This nanobody covers a mostly greasy patch on its target, where strands and the loops beside them offer valine, leucine and proline side chains, with threonine, serine and asparagine between them and several acidic residues close by. The target is the ATP synthase epsilon chain from Alphaproteobacteria, part of the rotating stalk of the enzyme that makes ATP. The structures are computer models, and every effect described here was calculated from interface scores, not measured in an experiment; whether any of these designs really binds is unknown.

Target sequence: MSDLIKINIVTPLELLKSKETKMSVLPGSEGDLGVMSRHTPLMTLLNRGVIKLFDENNSLSDKIAVDGGVADISEEGITVLSERAEIIGSNSSNKQILEEKINDLNLKLKKPEIAEDKTLKDELEFLNFVLEKSN

Starting nanobody: EVQLVESGGGLVQAGGSLRLSCVASGITLSNRALAWYRQPPGNERDWVATIYEEITMYADSVKGRFTVSRDNAKNTLYLQMNSLEPEDTATYYCWDGQNKIWGQGTLVTVSS

Residues are numbered sequentially along each chain, not by an antibody scheme.

In the starting model, the middle of the binder's CDR2 lies on the strands. Tyr52 packs on the target's Asn8, Val10, Leu15 and Thr79, Ile55 on Asp72, Thr79 and Leu81, and Met57 on Leu81, Ser82 and Glu83. Thr50 and the framework residue Trp47 both touch Pro12. From CDR3, the side chain of Trp95 hydrogen-bonds to the backbone of Pro12 and packs on Leu13, while Lys100 forms a salt bridge with Glu14.

Each design below changes one binder residue in the parent, the best design so far. A mutation that beats the parent is kept; otherwise the parent stays as it was.

### Design 1: Gly97 to Ser

Gly97 to Ser ranks worse than the parent, so the parent stays. Gly97 sits in CDR3, where it makes only slight contact with the target's Leu13 and Glu14. With Ser97 the model no longer settles on a reliable arrangement, so no new contacts can be read. Serine is small and polar, which suggests that even a modest side chain is unwelcome here.

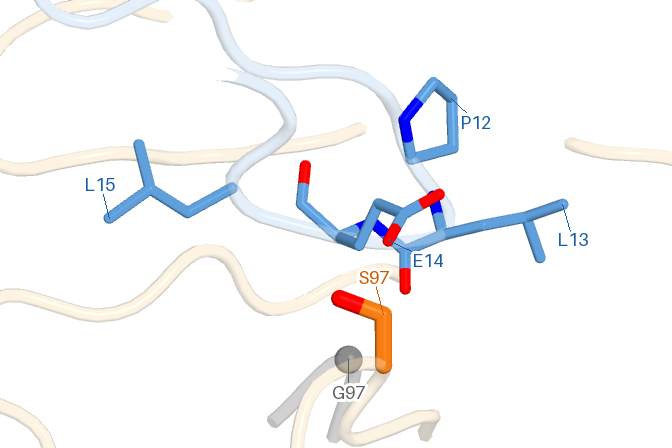
Gly97 to Ser beside the target's Pro12, Leu13, Glu14 and Leu15, with the old side chain in gray, the new one in orange and target residues in blue; the variant is laid onto the parent's pose. Here and below, any dashes link polar atoms that lie close in one sampled model; the discussion ignores those that don't recur across predictions.

### Design 2: Tyr52 to Phe

Tyr52 to Phe scores above the parent and becomes the new parent. In CDR2, Phe52 keeps all of the tyrosine's contacts: Asn8, Val10, Leu15 and Thr79. The mutation removes only a hydroxyl group, and the likely gain is that a less polar ring suits the greasy side chains of Val10 and Leu15. One blemish appears elsewhere: the binder's Asp60 now lies near the target's Glu83, and both are negatively charged.

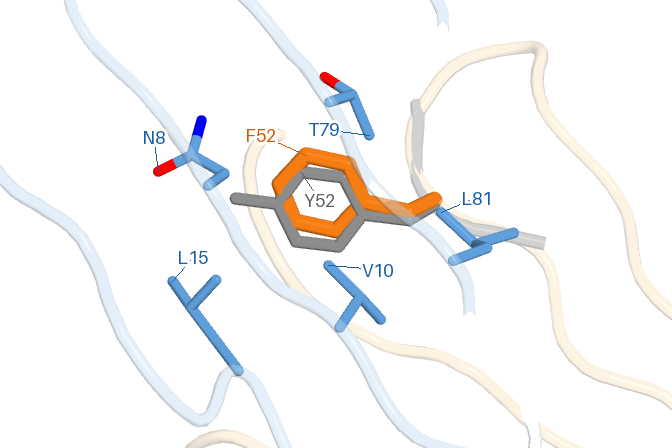
Tyr52 to Phe, shown with the target's Asn8, Val10, Leu15, Thr79 and Leu81.

### Design 3: Gly97 to Lys

With Gly97 to Lys, the modelled interaction gets much weaker, and the Phe52 parent is retained. The glycine lightly touches Leu13 and Glu14, so a positive charge might seem a good match for the acidic Glu14. Yet no dependable pose emerges. A long side chain probably costs more here than its charge can repay, especially as Lys100 already pairs with Glu14.

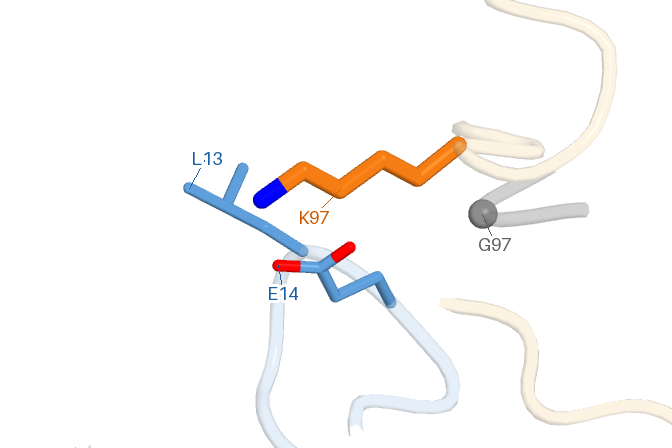
Gly97 to Lys near the target's Leu13 and Glu14, laid onto the parent's pose.

### Design 4: Phe52 to Met

Phe52 to Met is predicted to bind far worse than the parent and is not kept. The phenylalanine packs on Asn8, Val10, Leu15 and Thr79; once methionine replaces it, the model loses its confident placement. Methionine is also apolar, so greasiness alone does not seem to be enough, and the flat aromatic ring may be what matters.

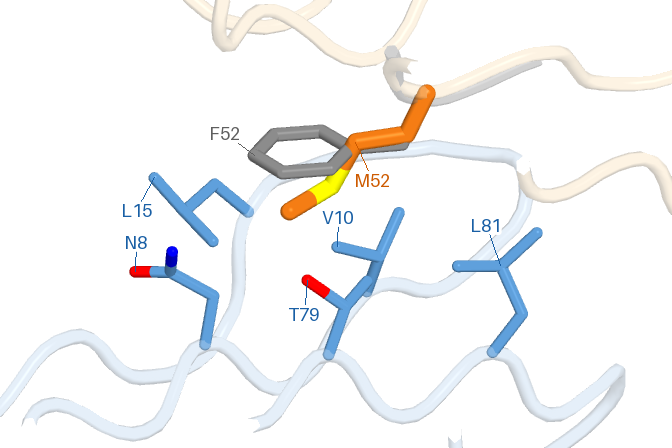
Phe52 to Met against the target's Asn8, Val10, Leu15, Thr79 and Leu81, laid onto the parent's pose.

### Design 5: Ile55 to Gln

Ile55 to Gln falls far below the parent, which remains in place. In CDR2, Ile55 packs on Asp72, Thr79 and Leu81. Glutamine could in principle suit the polar members of that group, but the binding mode becomes uncertain. A plausible reason is the cost of placing a polar amide beside Leu81.

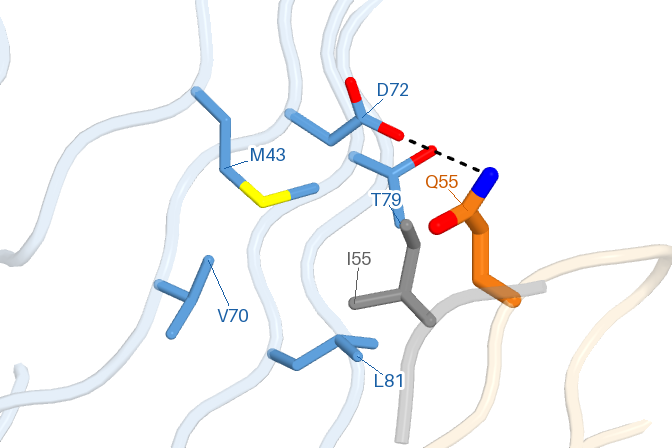
Ile55 to Gln, with the target's Met43, Val70, Asp72, Thr79 and Leu81.

### Design 6: Met57 to Tyr

Met57 to Tyr is predicted to destabilize the complex strongly, so the parent carries on unchanged. Met57, near the end of CDR2, packs on Pro12, Leu81, Ser82 and Glu83 in the current parent. No trustworthy interface is modelled with tyrosine. Its bulky, rigid ring is probably harder to accommodate than methionine's flexible chain.

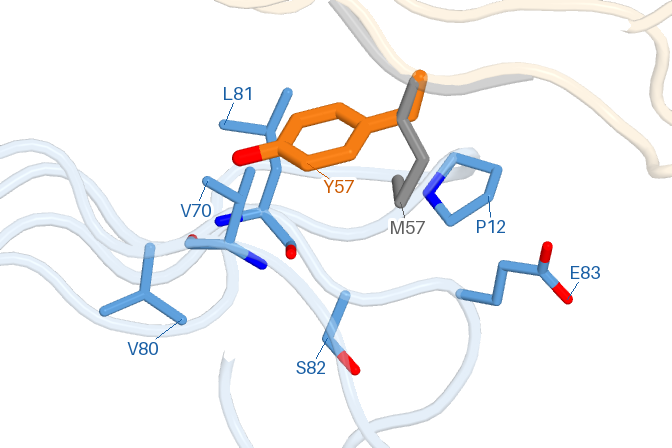
Met57 to Tyr among the target's Pro12, Val70, Val80, Leu81, Ser82 and Glu83, laid onto the parent's pose.

### Design 7: Thr50 to Arg

Thr50 to Arg ranks much worse, and the parent is kept. Thr50 is a small CDR2 residue whose recorded partner is Pro12. Arginine brings length and a positive charge, and the model cannot place the nanobody with confidence. Proline's side chain offers nothing for that charge to pair with, which may be part of the problem.

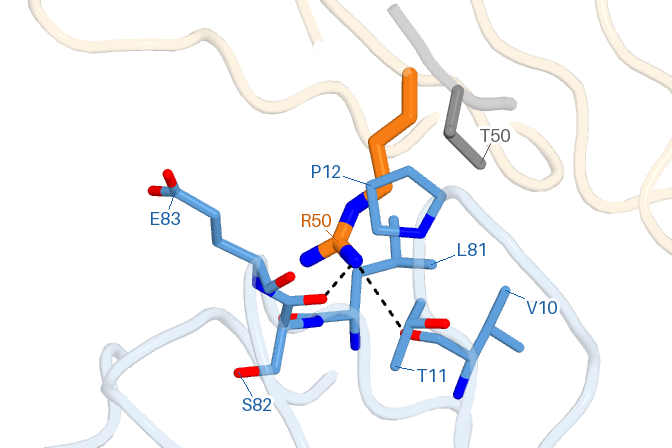
Thr50 to Arg near the target's Val10, Thr11, Pro12, Leu81, Ser82 and Glu83.

### Design 8: Phe52 to Leu

Phe52 to Leu scores far below the parent and is dropped. Leucine is apolar, like the phenylalanine that packs on Asn8, Val10, Leu15 and Thr79, but it is smaller and has no ring. Its interface cannot be modelled reliably, which again suggests that this spot needs an aromatic side chain.

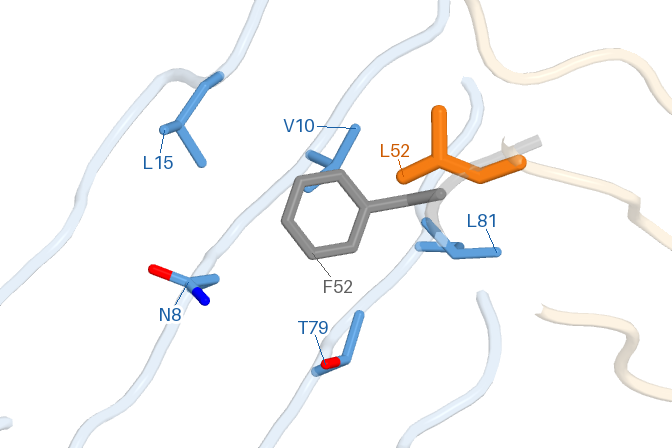
Phe52 to Leu facing the target's Asn8, Val10, Leu15, Thr79 and Leu81.

### Design 9: Phe52 to Lys

Phe52 to Lys makes the modelled interaction far weaker, leaving the parent as it was. The ring's contacts with Asn8, Val10, Leu15 and Thr79 can no longer be counted on, since the prediction finds no clear pose. Lysine has neither a ring nor an uncharged tip, and burying its charge against Val10 and Leu15 is expected to be costly.

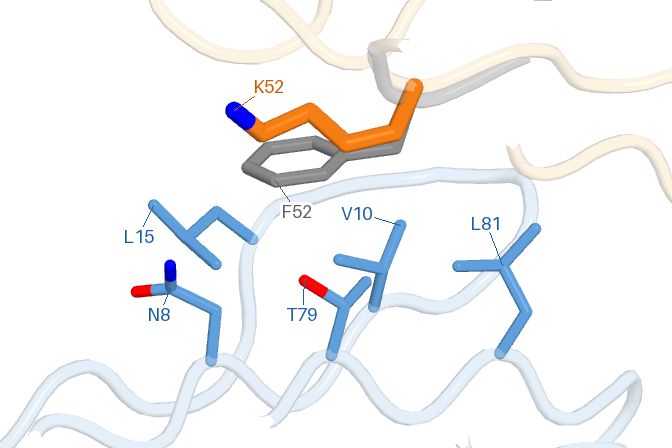
Phe52 to Lys over the target's Asn8, Val10, Leu15, Thr79 and Leu81, laid onto the parent's pose.

### Design 10: Gly97 to Trp

Gly97 to Trp is predicted to bind much worse, so the glycine stays. Tryptophan could offer a broad greasy surface to Leu13, which Gly97 only grazes along with Glu14. Instead, the model gives no arrangement worth trusting. The largest natural side chain is probably too big for a place now held by the smallest residue.

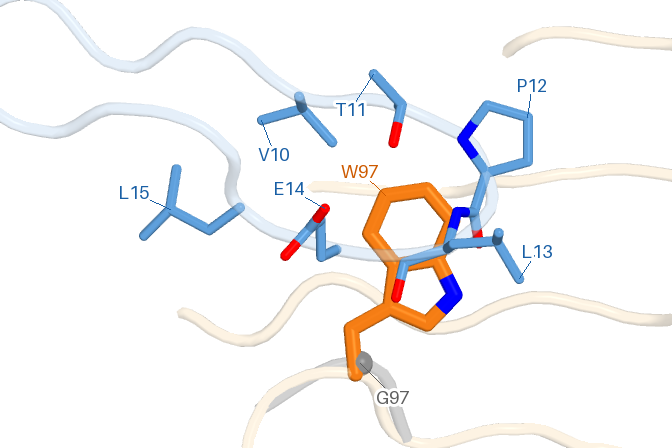
Gly97 to Trp beside the target's Val10, Thr11, Pro12, Leu13, Glu14 and Leu15, laid onto the parent's pose.

### Design 11: Met57 to Arg

Met57 to Arg ranks far below the parent and is not carried forward. Methionine touches Pro12, Leu81, Ser82 and Glu83, and arginine might have been expected to pair with that glutamate. No such pairing can be claimed, because the pose is not reliable. The charge near Glu83 apparently does not make up for losing an apolar side chain against Leu81.

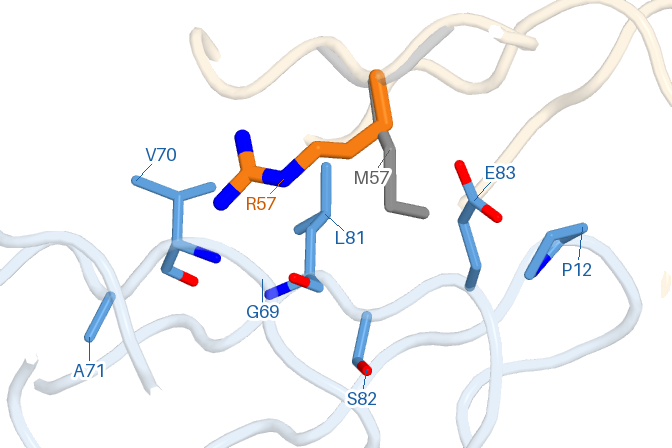
Met57 to Arg with the target's Pro12, Gly69, Val70, Ala71, Leu81, Ser82 and Glu83, laid onto the parent's pose.

### Design 12: Gly97 to Pro

Gly97 to Pro ranks worse than the parent, which is retained. The light contacts with Leu13 and Glu14 give way to an unsettled model. Proline is compact and apolar, but it is also rigid, and it may not allow the backbone shape that glycine permits in CDR3.

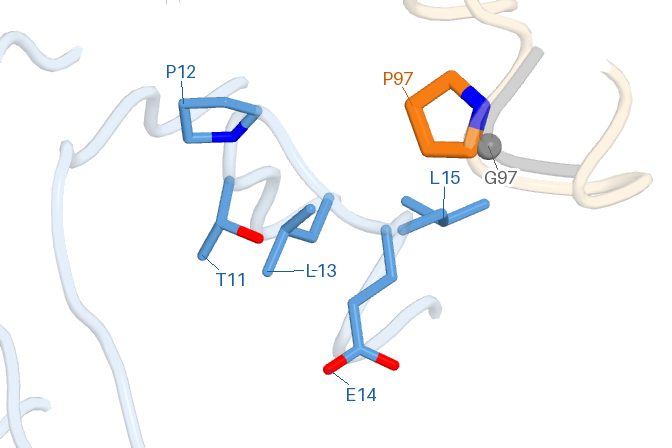
Gly97 to Pro near the target's Thr11, Pro12, Leu13, Glu14 and Leu15.

### Design 13: Phe52 to Arg

Phe52 to Arg is predicted to destabilize the complex by a wide margin, so Phe52 remains. Where the ring packs on Asn8, Val10, Leu15 and Thr79, arginine would bring a charge, and no firm binding pose results. As with lysine, the likely penalty is a charged group facing apolar side chains.

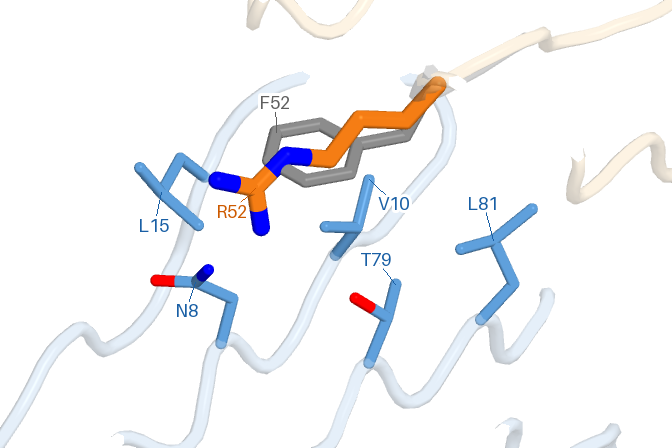
Phe52 to Arg at the target's Asn8, Val10, Leu15, Thr79 and Leu81, laid onto the parent's pose.

### Design 14: Thr56 to Leu

Thr56 to Leu scores far below the parent, and the threonine is kept. In CDR2, Thr56 makes only a faint contact with the target's Leu81. A greasier residue might seem a better neighbour for a leucine, yet the model loses its defined interface. The contacts do not explain so large a drop.

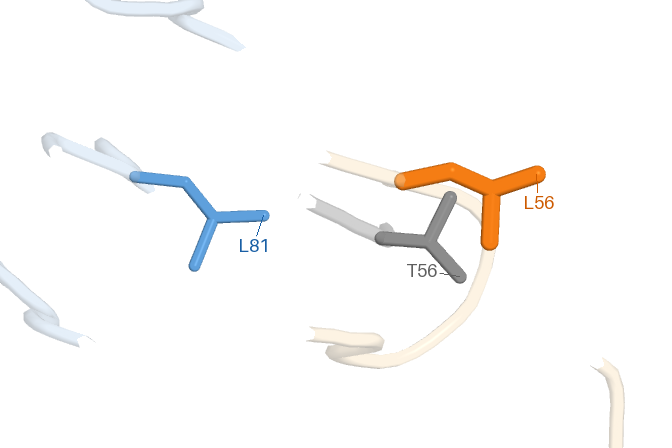
Thr56 to Leu beside the target's Leu81.

### Design 15: Phe52 to Ile

Phe52 to Ile is predicted to bind far worse, and the parent again stands. Isoleucine is apolar but branched and ringless, and it yields no convincing replacement for the packing on Asn8, Val10, Leu15 and Thr79. The result fits the idea that an aromatic ring is needed here.

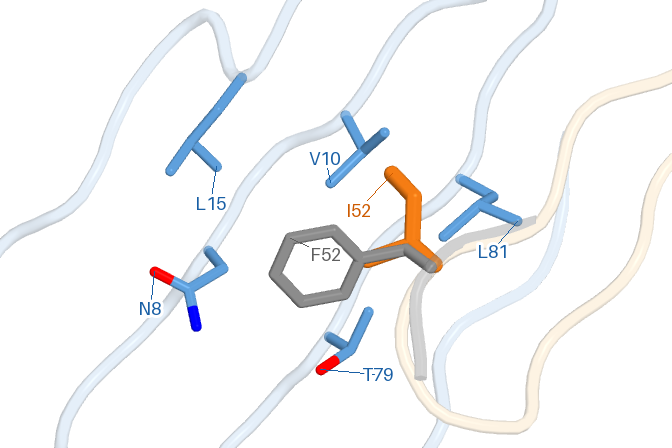
Phe52 to Ile with the target's Asn8, Val10, Leu15, Thr79 and Leu81, laid onto the parent's pose.

### Design 16: Ile55 to Ala

Ile55 to Ala ranks far better than the parent and replaces it. The smaller Ala55 still packs on Thr79 and Leu81 but gives up Asp72. Losing an apolar contact with a charged aspartate may cost little, and a small apolar residue seems to suit this spot. The close approach of the binder's Asp60 to Glu83 also disappears, which may help.

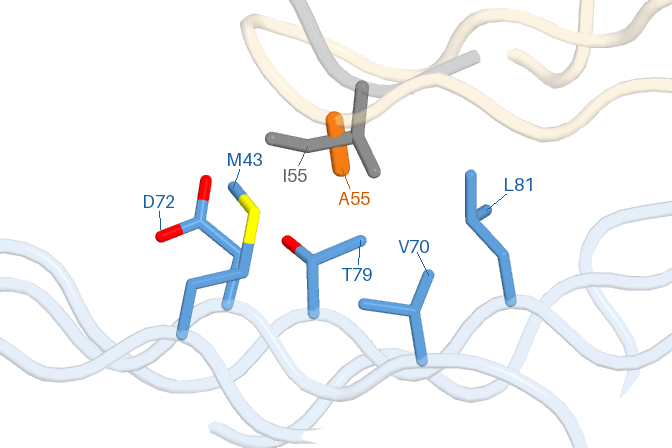
Ile55 to Ala, shown with the target's Met43, Val70, Asp72, Thr79 and Leu81.

### Design 17: Met57 to Leu

Met57 to Leu is predicted to stabilize the complex further and becomes the new parent. Leu57 keeps the packing on Leu81 and Ser82 while letting go of Pro12 and Glu83. Fewer contacts accompany a better score, perhaps because the compact apolar leucine concentrates on its greasy partner, Leu81.

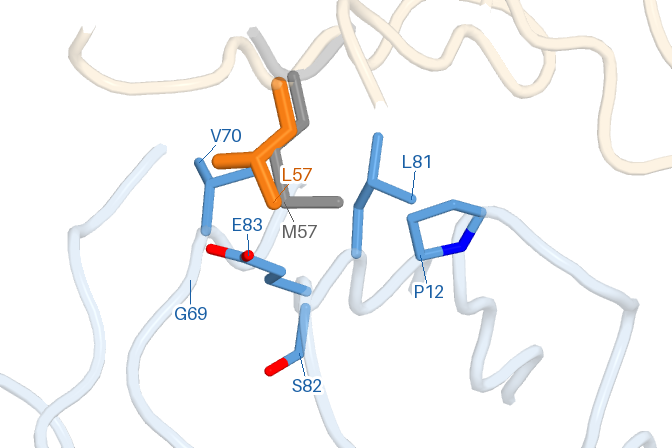
Met57 to Leu near the target's Pro12, Gly69, Val70, Leu81, Ser82 and Glu83.

### The best design

The last design is the best overall. It carries Phe52, Ala55 and Leu57, and it ranks far better than the starting nanobody, with a confidently modelled interface.

Final nanobody: EVQLVESGGGLVQAGGSLRLSCVASGITLSNRALAWYRQPPGNERDWVATIFEEATLYADSVKGRFTVSRDNAKNTLYLQMNSLEPEDTATYYCWDGQNKIWGQGTLVTVSS

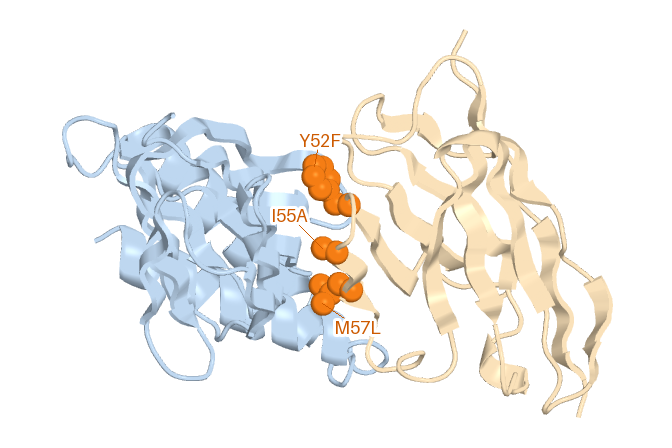
The whole final complex, with the target in pale blue, the binder in pale orange and the side chains that differ from the start as orange spheres.

### What this target wants from a binder

The predictions favor a CDR2 that meets the strands with apolar side chains of carefully chosen size. Position 52 wants an aromatic ring against Asn8, Val10, Leu15 and Thr79: phenylalanine outranks tyrosine, while methionine, leucine, isoleucine, lysine and arginine all fall far behind. Position 55 favors small, apolar alanine on Thr79 and Leu81 over isoleucine, and glutamine does badly. Position 57 favors leucine over methionine against Leu81 and Ser82, with tyrosine and arginine to be avoided.

In CDR3, Gly97 is best left alone, since serine, proline, lysine and tryptophan all rank worse. Thr50 and Thr56 also look worth keeping, though each was tested with only one replacement.

Around these positions, Trp95 holds the Pro12 and Leu13 loop by hydrogen bonding and packing, Lys100 pairs its positive charge with Glu14, and Trp47 packs on Pro12 and Glu83. None of the three was varied, so their importance is inferred from contacts alone. The acidic residues are not an open invitation to add positive charge: lysine at 97 near Glu14 and arginine at 57 near Glu83 both rank far worse.